# Exploring substitutions in a minibinder against a PepSY-like protein

The target is a beta-lactamase-inhibitor-like PepSY-like domain-containing protein from Bacteroidota.

Target sequence: MKKIFLAAAFLTATVISSFANPIEKADPKAEAVFNKQFAAAQGAIWSKTEEGLLKVNFVWGGHSTVVYFNDKAEIIGSVRNMFYDQLPLTIIRSVESKYQSPVVIEVREISNEEGTKYALVLEEKTKRYNVRLNSLGEILSSEKVKK

Starting minibinder: MSEEERRRRRYRSLSNGEIQMMYNMAENLMIRARSFLAKYIKKKDDGDLSEDEKEEAKELIEALEEFLEKYGEYLSDGTKEDLEELIEMLEAIL

In silico complex, binder last:
Amino acid sequence: MKKIFLAAAFLTATVISSFANPIEKADPKAEAVFNKQFAAAQGAIWSKTEEGLLKVNFVWGGHSTVVYFNDKAEIIGSVRNMFYDQLPLTIIRSVESKYQSPVVIEVREISNEEGTKYALVLEEKTKRYNVRLNSLGEILSSEKVKK
Amino acid sequence: MSEEERRRRRYRSLSNGEIQMMYNMAENLMIRARSFLAKYIKKKDDGDLSEDEKEEAKELIEALEEFLEKYGEYLSDGTKEDLEELIEMLEAIL
């Protein structure tokens, strides 16, 4: 039950950050996995989600990144902030074919066992949208939000 | 109409260039705050921060708060919450 709900919450990527309490010492197994996979990471801060899921926030390749671990110290997903012009061309084409001259406020790349998705916040004229796309550029959702 | 309503009507949409500048500033602040926190979270248990370190933390908090004051209504909810979380983490180590 909790594993299914945590995966679903992560996949929606509505980042409603609750207050995180930093952990001075993370699980040593998770730290070893992290150090192996993200050798050049800077500024790593370990914490837990409200659901108790272990996560680490850091800078990698110049981008703010968060990685999530299960209770077996396996990486189950990641979220990376990026700029719009760093997106695959396929994603950019889909956004620009759907929206008239969009102003892209935020881009997050979300990866988990189901694949990679993109969560954008963009404005078209005076309206703001939360837009999700899969790695093929198919728009999975477009929800109008309050600015 | 009230002055508050008049001020809200004066807020404008940011241009593409202004959005990119805003997010560059946000990312730089997040990098600075996270790097500071990573260095000093363990140090809190080994002793107090130095006066220079406390001043740096206070300067980071002030910069984050000023950024949120100016740009908070333009940010995505997620980015705004990330910045607020960093402020709370910085406050917790003072």

All structures and binding outcomes here come from computation, and none has been measured.

## 1. M30K and A38I

Together, M30K and A38I are predicted to weaken binding. In the binder's second helix, Met30 grazes target Ser64 and Asn81, while Ala38 rests against target Gly43. The mutant cannot be placed reliably, so its contacts are unknown, although a branched isoleucine may be too bulky so near the target backbone. The starting design remains the running best.

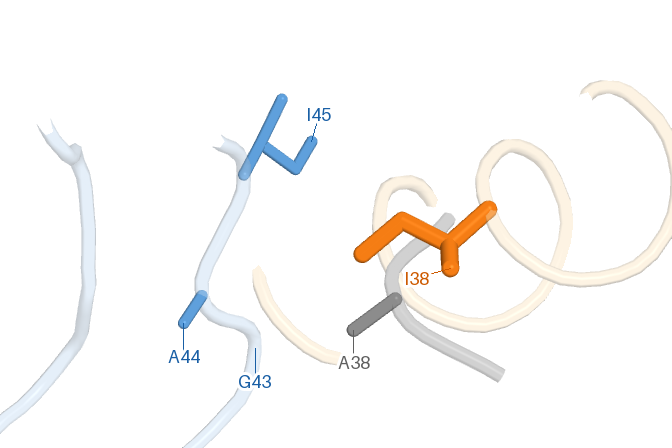
A38I beside target Gly43, Ala44 and Ile45, with the old side chain gray, the new one orange and target residues blue. Only one of the repeated predictions is pictured each time, with dashes for its possible hydrogen bonds; the discussion ignores those that don't recur across predictions.

## 2. E27H and S76N

With E27H and S76N, predicted affinity is much lower. Binder Glu27, in helix 2, only brushes target Ser64 and Asn81, but the loop residue Ser76 hydrogen-bonds to target Glu106 and lies against Val121. The longer asparagine might disturb that fit, though the mutant's placement is too uncertain to show which substitution is responsible.

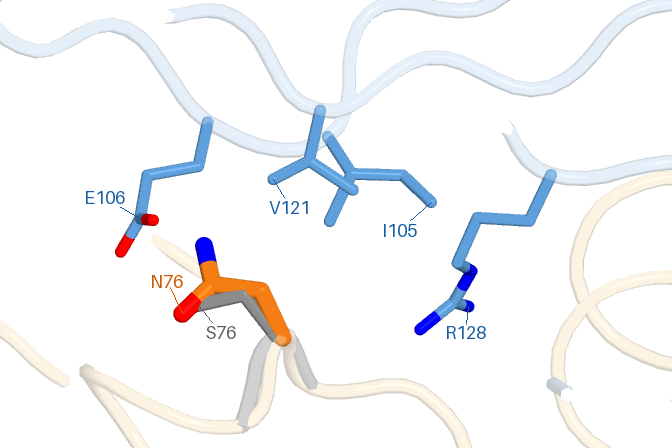
S76N, overlaid on the earlier design's pose, near target Ile105, Glu106, Val121 and Arg128.

## 3. Y23Q and I31L

The modelled interface improves with Y23Q and I31L, both in helix 2. Binder Tyr23 lies against target Phe83 and Glu106; glutamine keeps the Phe83 contact and hydrogen-bonds to the backbone of target Ile105, as its amide is well suited to do. Binder Leu31 retains isoleucine's contact with target Val59 and also reaches Gln42. Elsewhere, binder Glu73 gains a backbone hydrogen bond to target Arg128. Either substitution could account for the gain, and both enter the running best.

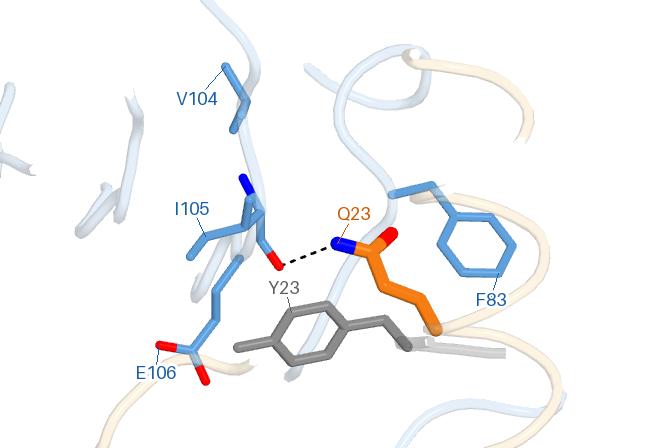
Y23Q with target Phe83, Val104, Ile105 and Glu106.

## 4. A38D and M89I

The mutant carrying A38D and M89I is inferior by the score. Binder Asp38 still meets target Gly43, but brings a charge close to the backbone, which may be costly. In helix 4, Met89 rests on target Phe19, whereas the shorter isoleucine finds no lasting partner. The binder also moves, and its Ile41 loses target Ile45.

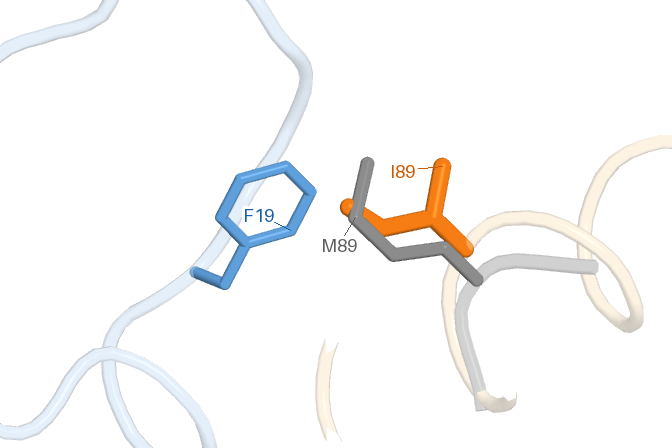
M89I near target Phe19.

## 5. N16H and E27A

Predicted affinity is lower for N16H with E27A. In the running best, binder Glu27 now lies against target His63 and hydrogen-bonds to Asn81 and to both the side chain and backbone of Ser64. Alanine offers none of this. Binder His16, also in helix 2, gives up asparagine's faint contact with target Pro102, Val103 and Val104. The emptied site at position 27 looks like the larger loss.

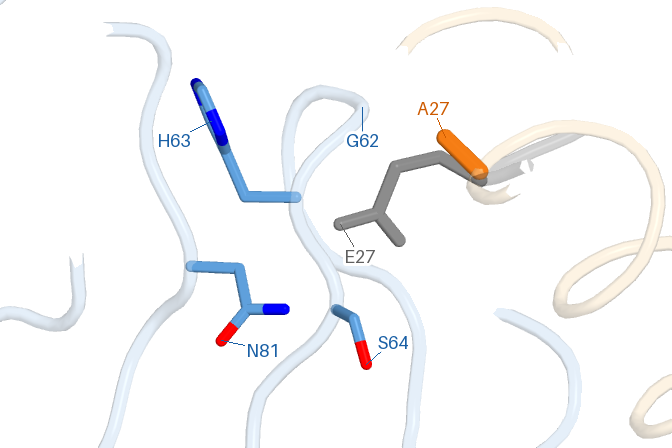
E27A with target Gly62, His63, Ser64 and Asn81.

## 6. E27A and I41L

Pairing E27A with I41L is also predicted to weaken binding. Binder Ala27 just skims target Gly62, and glutamate's hydrogen bonds are gone. Further along helix 2, Ile41 touches target Pro22, Glu24 and Ile45, while leucine keeps only Pro22. The two side chains are equal in size, so branching probably matters for filling this spot.

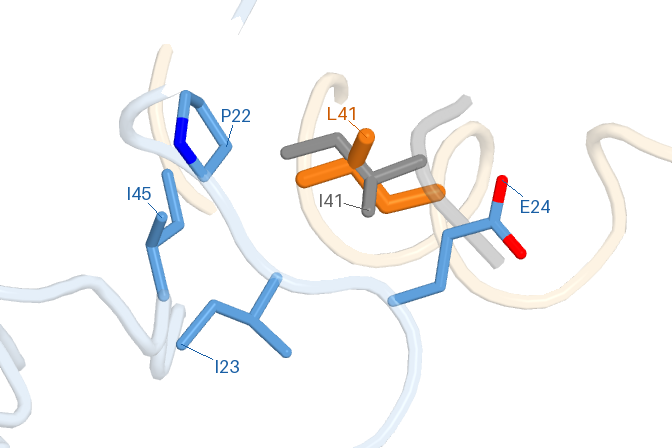
I41L with target Pro22, Ile23, Glu24 and Ile45.

## 7. E27R and E81Q

Under E27R and E81Q, the modelled interface deteriorates. Binder Arg27 trades the hydrogen bonds with target Ser64 and Asn81 for one to the Gly62 backbone and a contact with Phe83. The binder settles differently, separating its Ile41 from target Ile45. Binder position 81, in helix 4, has no stable contact before or after, so the long arginine is the likelier cause.

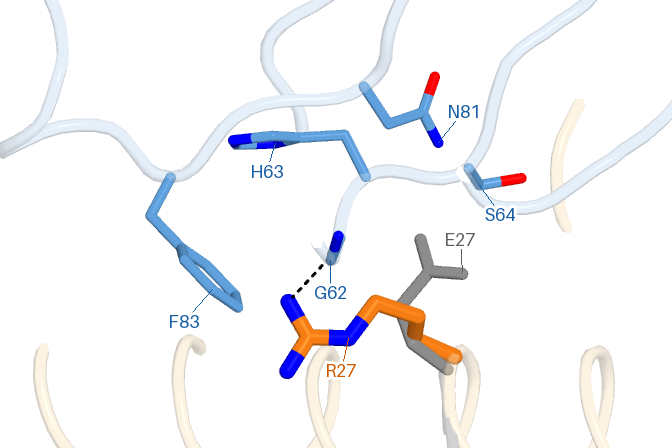
E27R with target Gly62, Ser64, Asn81 and Phe83.

## 8. E85R and L86F

The helix 4 substitutions E85R and L86F give a mutant that is inferior by the score. Binder Glu85 hydrogen-bonds to target Ser18, whereas arginine merely grazes Phe19 and Ala20. Binder Phe86 reaches target Phe19, where leucine had no consistent contact, but this aromatic pairing apparently does not make up for what is lost.

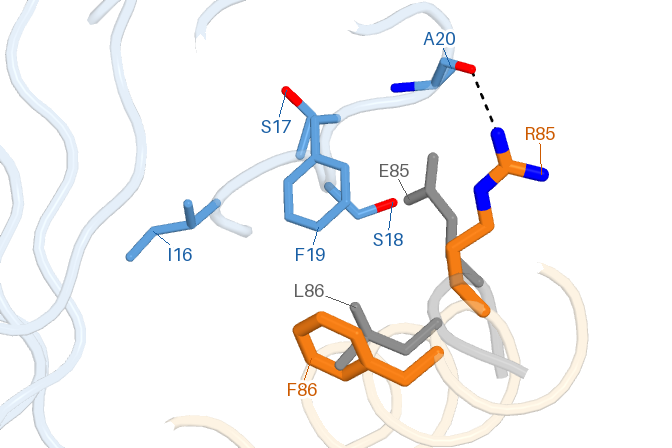
E85R and L86F near target Ser18, Phe19 and Ala20.

## 9. L31I and D82E

L31I and D82E together lower predicted affinity. Back as isoleucine, binder position 31 keeps target Val59 but loses Gln42. In helix 4, Asp82 forms a salt bridge with target Arg108, while the longer glutamate hydrogen-bonds to Ser64 instead. Binder Glu27 loses hydrogen bonds to target Ser64 and Asn81, perhaps through competition between the two acids, and binder Gln20 leaves target Phe83. Conserving a charge need not conserve its partner.

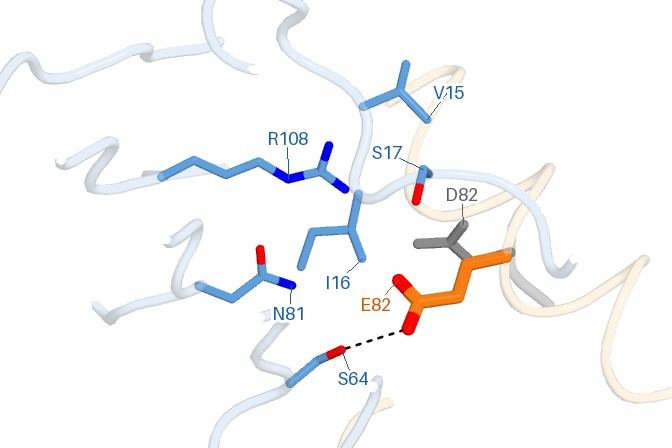
D82E with target Ser64, Asn81 and Arg108.

## 10. S13R and A38S

S13R with A38S is predicted to strengthen binding. Binder Ser13, in a loop, has no regular partner, but arginine is long enough to hydrogen-bond to the backbone of target Ser101. Binder Ser38 keeps alanine's contact with target Gly43 and adds a hydrogen bond to the Ala44 backbone. A small, uncharged hydroxyl seems to suit this close approach. Both substitutions join the running best, though their contributions cannot be separated.

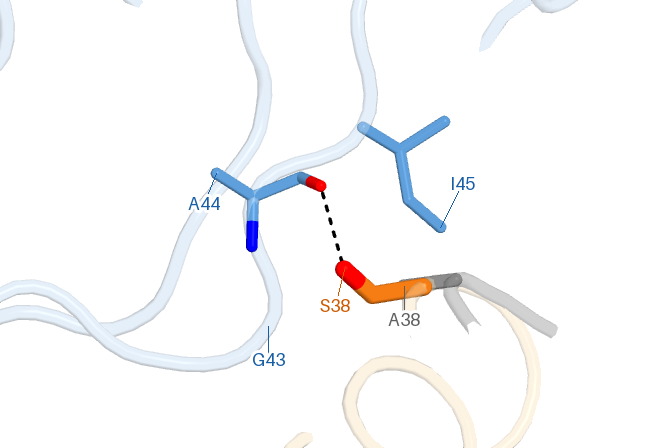
A38S with target Gly43, Ala44 and Ile45.

## 11. S35Q and L37P

The modelled interface deteriorates sharply with S35Q and L37P. Binder position 35 hardly meets target Gly43 in either form, but Pro37 abandons leucine's contact with target Ile45. Proline lacks a backbone NH and probably distorts helix 2. Consistent with that, binder Ser38 loses target Gly43 and Ala44, and binder Ile41 loses target Ile45. New contacts from binder Arg34 and Leu86 to target Phe19 do not compensate.

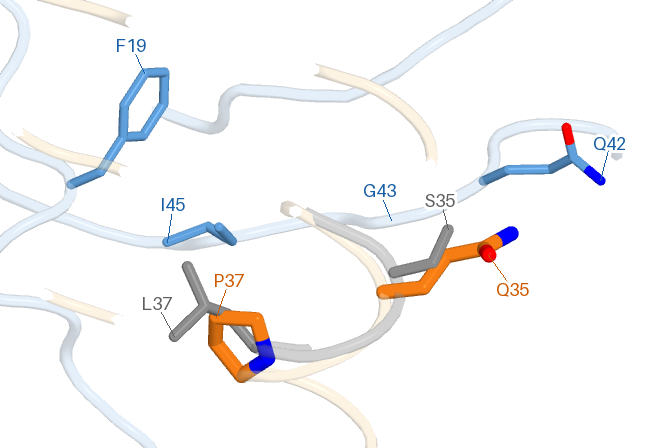
L37P and S35Q near target Phe19, Gln42, Gly43 and Ile45.

## 12. I41F and D82F

Predicted affinity falls when I41F is combined with D82F. Like leucine before it, binder Phe41 keeps target Pro22 but loses Glu24 and Ile45. Binder Phe82 lies against target Ile16 and Phe19, giving up aspartate's salt bridge to Arg108 and hydrogen bond to the Ser17 backbone. Binder Arg34 gains a hydrogen bond to target Ser64 and binder Leu86 meets target Phe19, yet these seem a poor exchange.

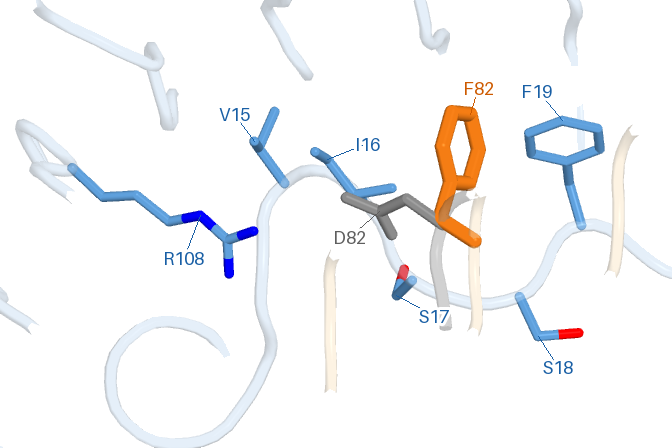
D82F with target Ile16, Ser17, Phe19 and Arg108.

## 13. I19V and K43R

The mutant with I19V and K43R, both in helix 2, is superior by the score and becomes the running best. Binder Val19 covers the same hydrophobic strand residues as isoleucine, target Val103 and Ile105. Neither lysine nor arginine at binder position 43 holds a target contact, and binder Glu85 loses one with target Phe19. The contacts do not explain this gain.

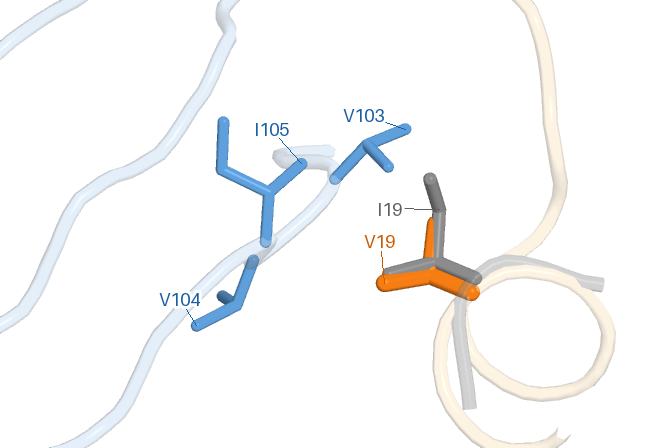
I19V with target Val103, Val104 and Ile105.

## 14. L14V and E27R

Introducing L14V and E27R is predicted to weaken binding. Binder position 14, in a loop, stays at the fringe of target Val103. Binder Arg27 again leaves target Ser64 and Asn81 for the Gly62 backbone and Phe83, and binder Ile41 again loses target Ile45. The same pattern alongside a different second substitution strengthens the inference that arginine fits poorly here.

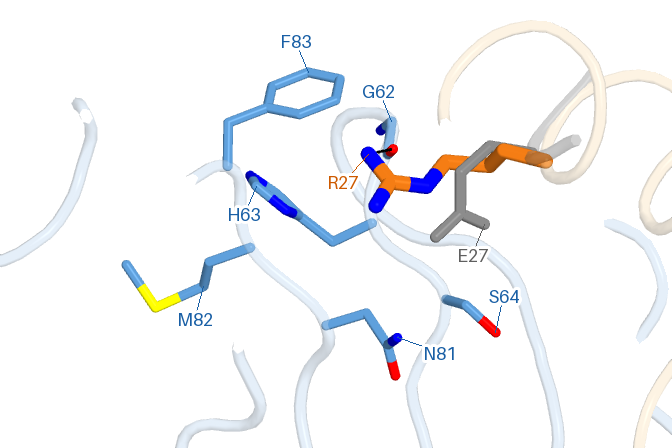
E27R with target Gly62, His63, Ser64, Asn81 and Phe83.

## 15. N24Q and E27L

Predicted affinity is higher with N24Q and E27L, and both pass into the running best. In helix 2, binder Gln24 rests on target Phe83 as asparagine did. Binder Leu27 gives up glutamate's hydrogen bonds and nestles against target Val59, Gly62 and Ser64, while binder Asn16 gains contact with target Val103. Leucine may fill space that alanine leaves empty, without the cost of burying a charge. The hydrogen bonds thus appear replaceable, though Gln24 may share the credit.

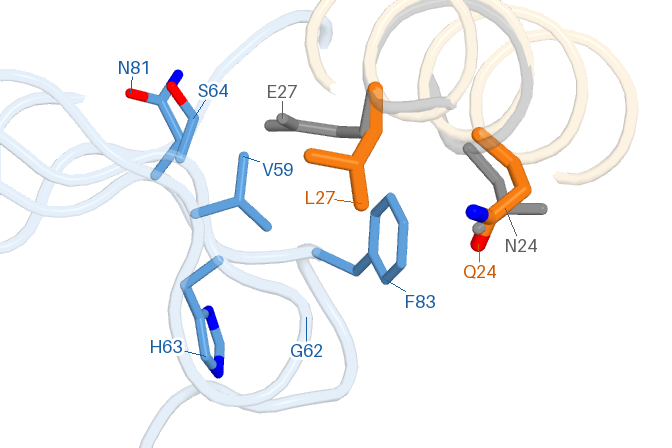
E27L and N24Q with target Val59, Gly62, Ser64 and Phe83.

## 16. D45E and E88D

D45E and E88D leave predicted affinity essentially unchanged. Binder position 45, in helix 2, still holds a negative charge near target Glu24, so any repulsion presumably persists. In helix 4, either acid at position 88 only skims target Phe19. The running best is retained.

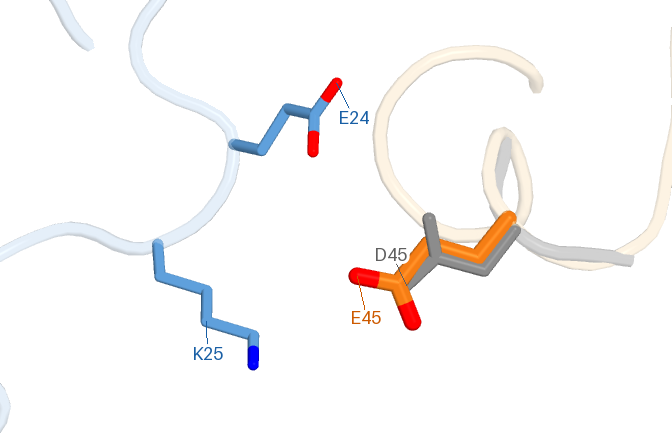
D45E near target Glu24 and Lys25.

## 17. G78E and E88D

The G78E and E88D mutant is about level by the score, and is not carried forward. In helix 4, binder Glu78 reaches target Arg108, which glycine did not, but forms no salt bridge, while Asp88 drifts from target Phe19. The backbone hydrogen bond to target Arg128 passes from binder Glu73 to Tyr74, and binder Ser76 sits less snugly against target Glu106. Gains and losses may simply cancel.

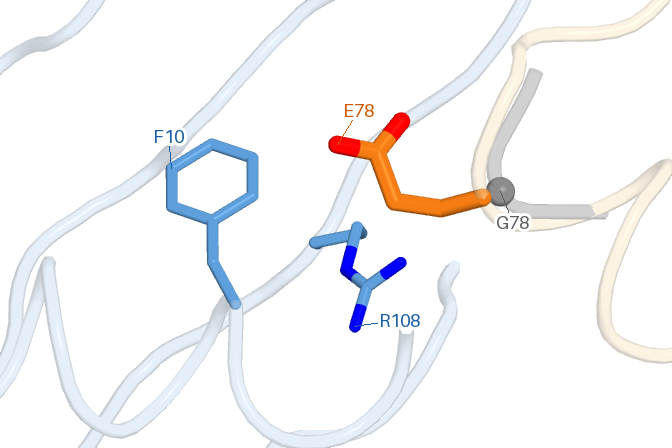
G78E with target Phe10 and Arg108.

## 18. L27W and S38G

L27W together with S38G is predicted to weaken binding greatly. Binder Trp27 leaves target Val59 and Gly62 and spreads across Ser64, Asn81, Met82 and Phe83, suggesting that it is too large for leucine's niche. Binder Gly38, a poor helix former, loses the hydrogen bond to target Ala44 and only brushes Ala44 and Ile45. Binder Asn16 gains a hydrogen bond to the backbone of target Val104, but both it and Val19 lose target Val103.

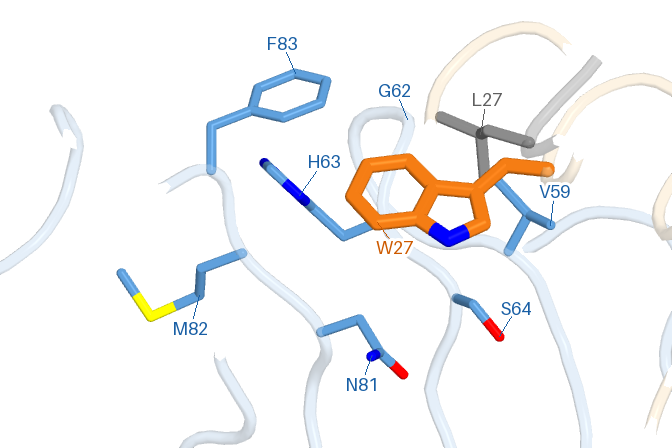
L27W with target Val59, Gly62, Ser64, Asn81, Met82 and Phe83.

## The final design

The best design overall is mutant 15, which carries S13R, I19V, Y23Q, N24Q, E27L, I31L, A38S and K43R. It is far superior to the start by the score, and its interface is modelled with confidence.

Final minibinder: MSEEERRRRRYRRLSNGEVQMMQQMALNLMLRARSFLSKYIKRKDDGDLSEDEKEEAKELIEALEEFLEKYGEYLSDGTKEDLEELIEMLEAIL

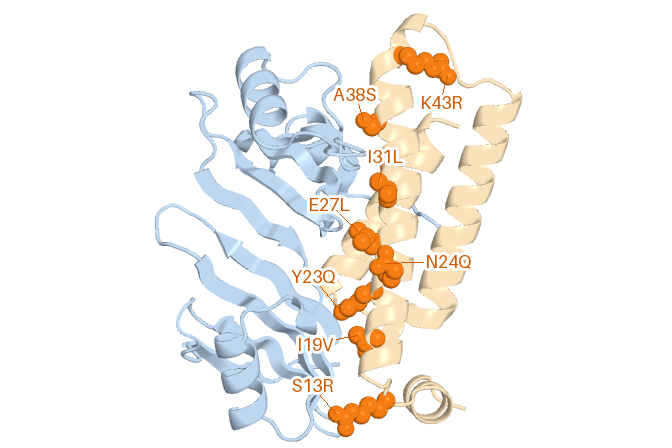
The whole final complex, with the target pale blue, the binder pale orange and side chains that differ from the start as orange spheres.

## What this target wants from a binder

The predictions favor a long helix that lays modest hydrophobic side chains along the target's strands. Binder Val19 covers target Val103 and Ile105, Leu27 and Leu31 meet target Val59, and Leu37 and Ile41 gather around target Ile45 with Arg34 and Met89. Glutamines at binder positions 20, 23 and 24 lie against target Phe83.

The favored polar side chains often reach the target's backbone: binder Arg13 to Ser101, Gln23 to Ile105, and the small Ser38 to Ala44. Binder Ser76 and Thr79 hydrogen-bond to target Glu106, the binder backbone at 73 and 75 holds target Arg128, and binder Tyr11 bonds to target Glu123.

Substitutions were always tested in pairs, so the cautions are inferences. The predictions argue against proline at binder position 37; alanine, histidine, arginine or tryptophan at 27; isoleucine, aspartate or glycine at 38; leucine or phenylalanine at 41; and glutamate or phenylalanine in place of Asp82. Above all, they favor side chains sized to their sites, which let the rest of the helix keep its contacts.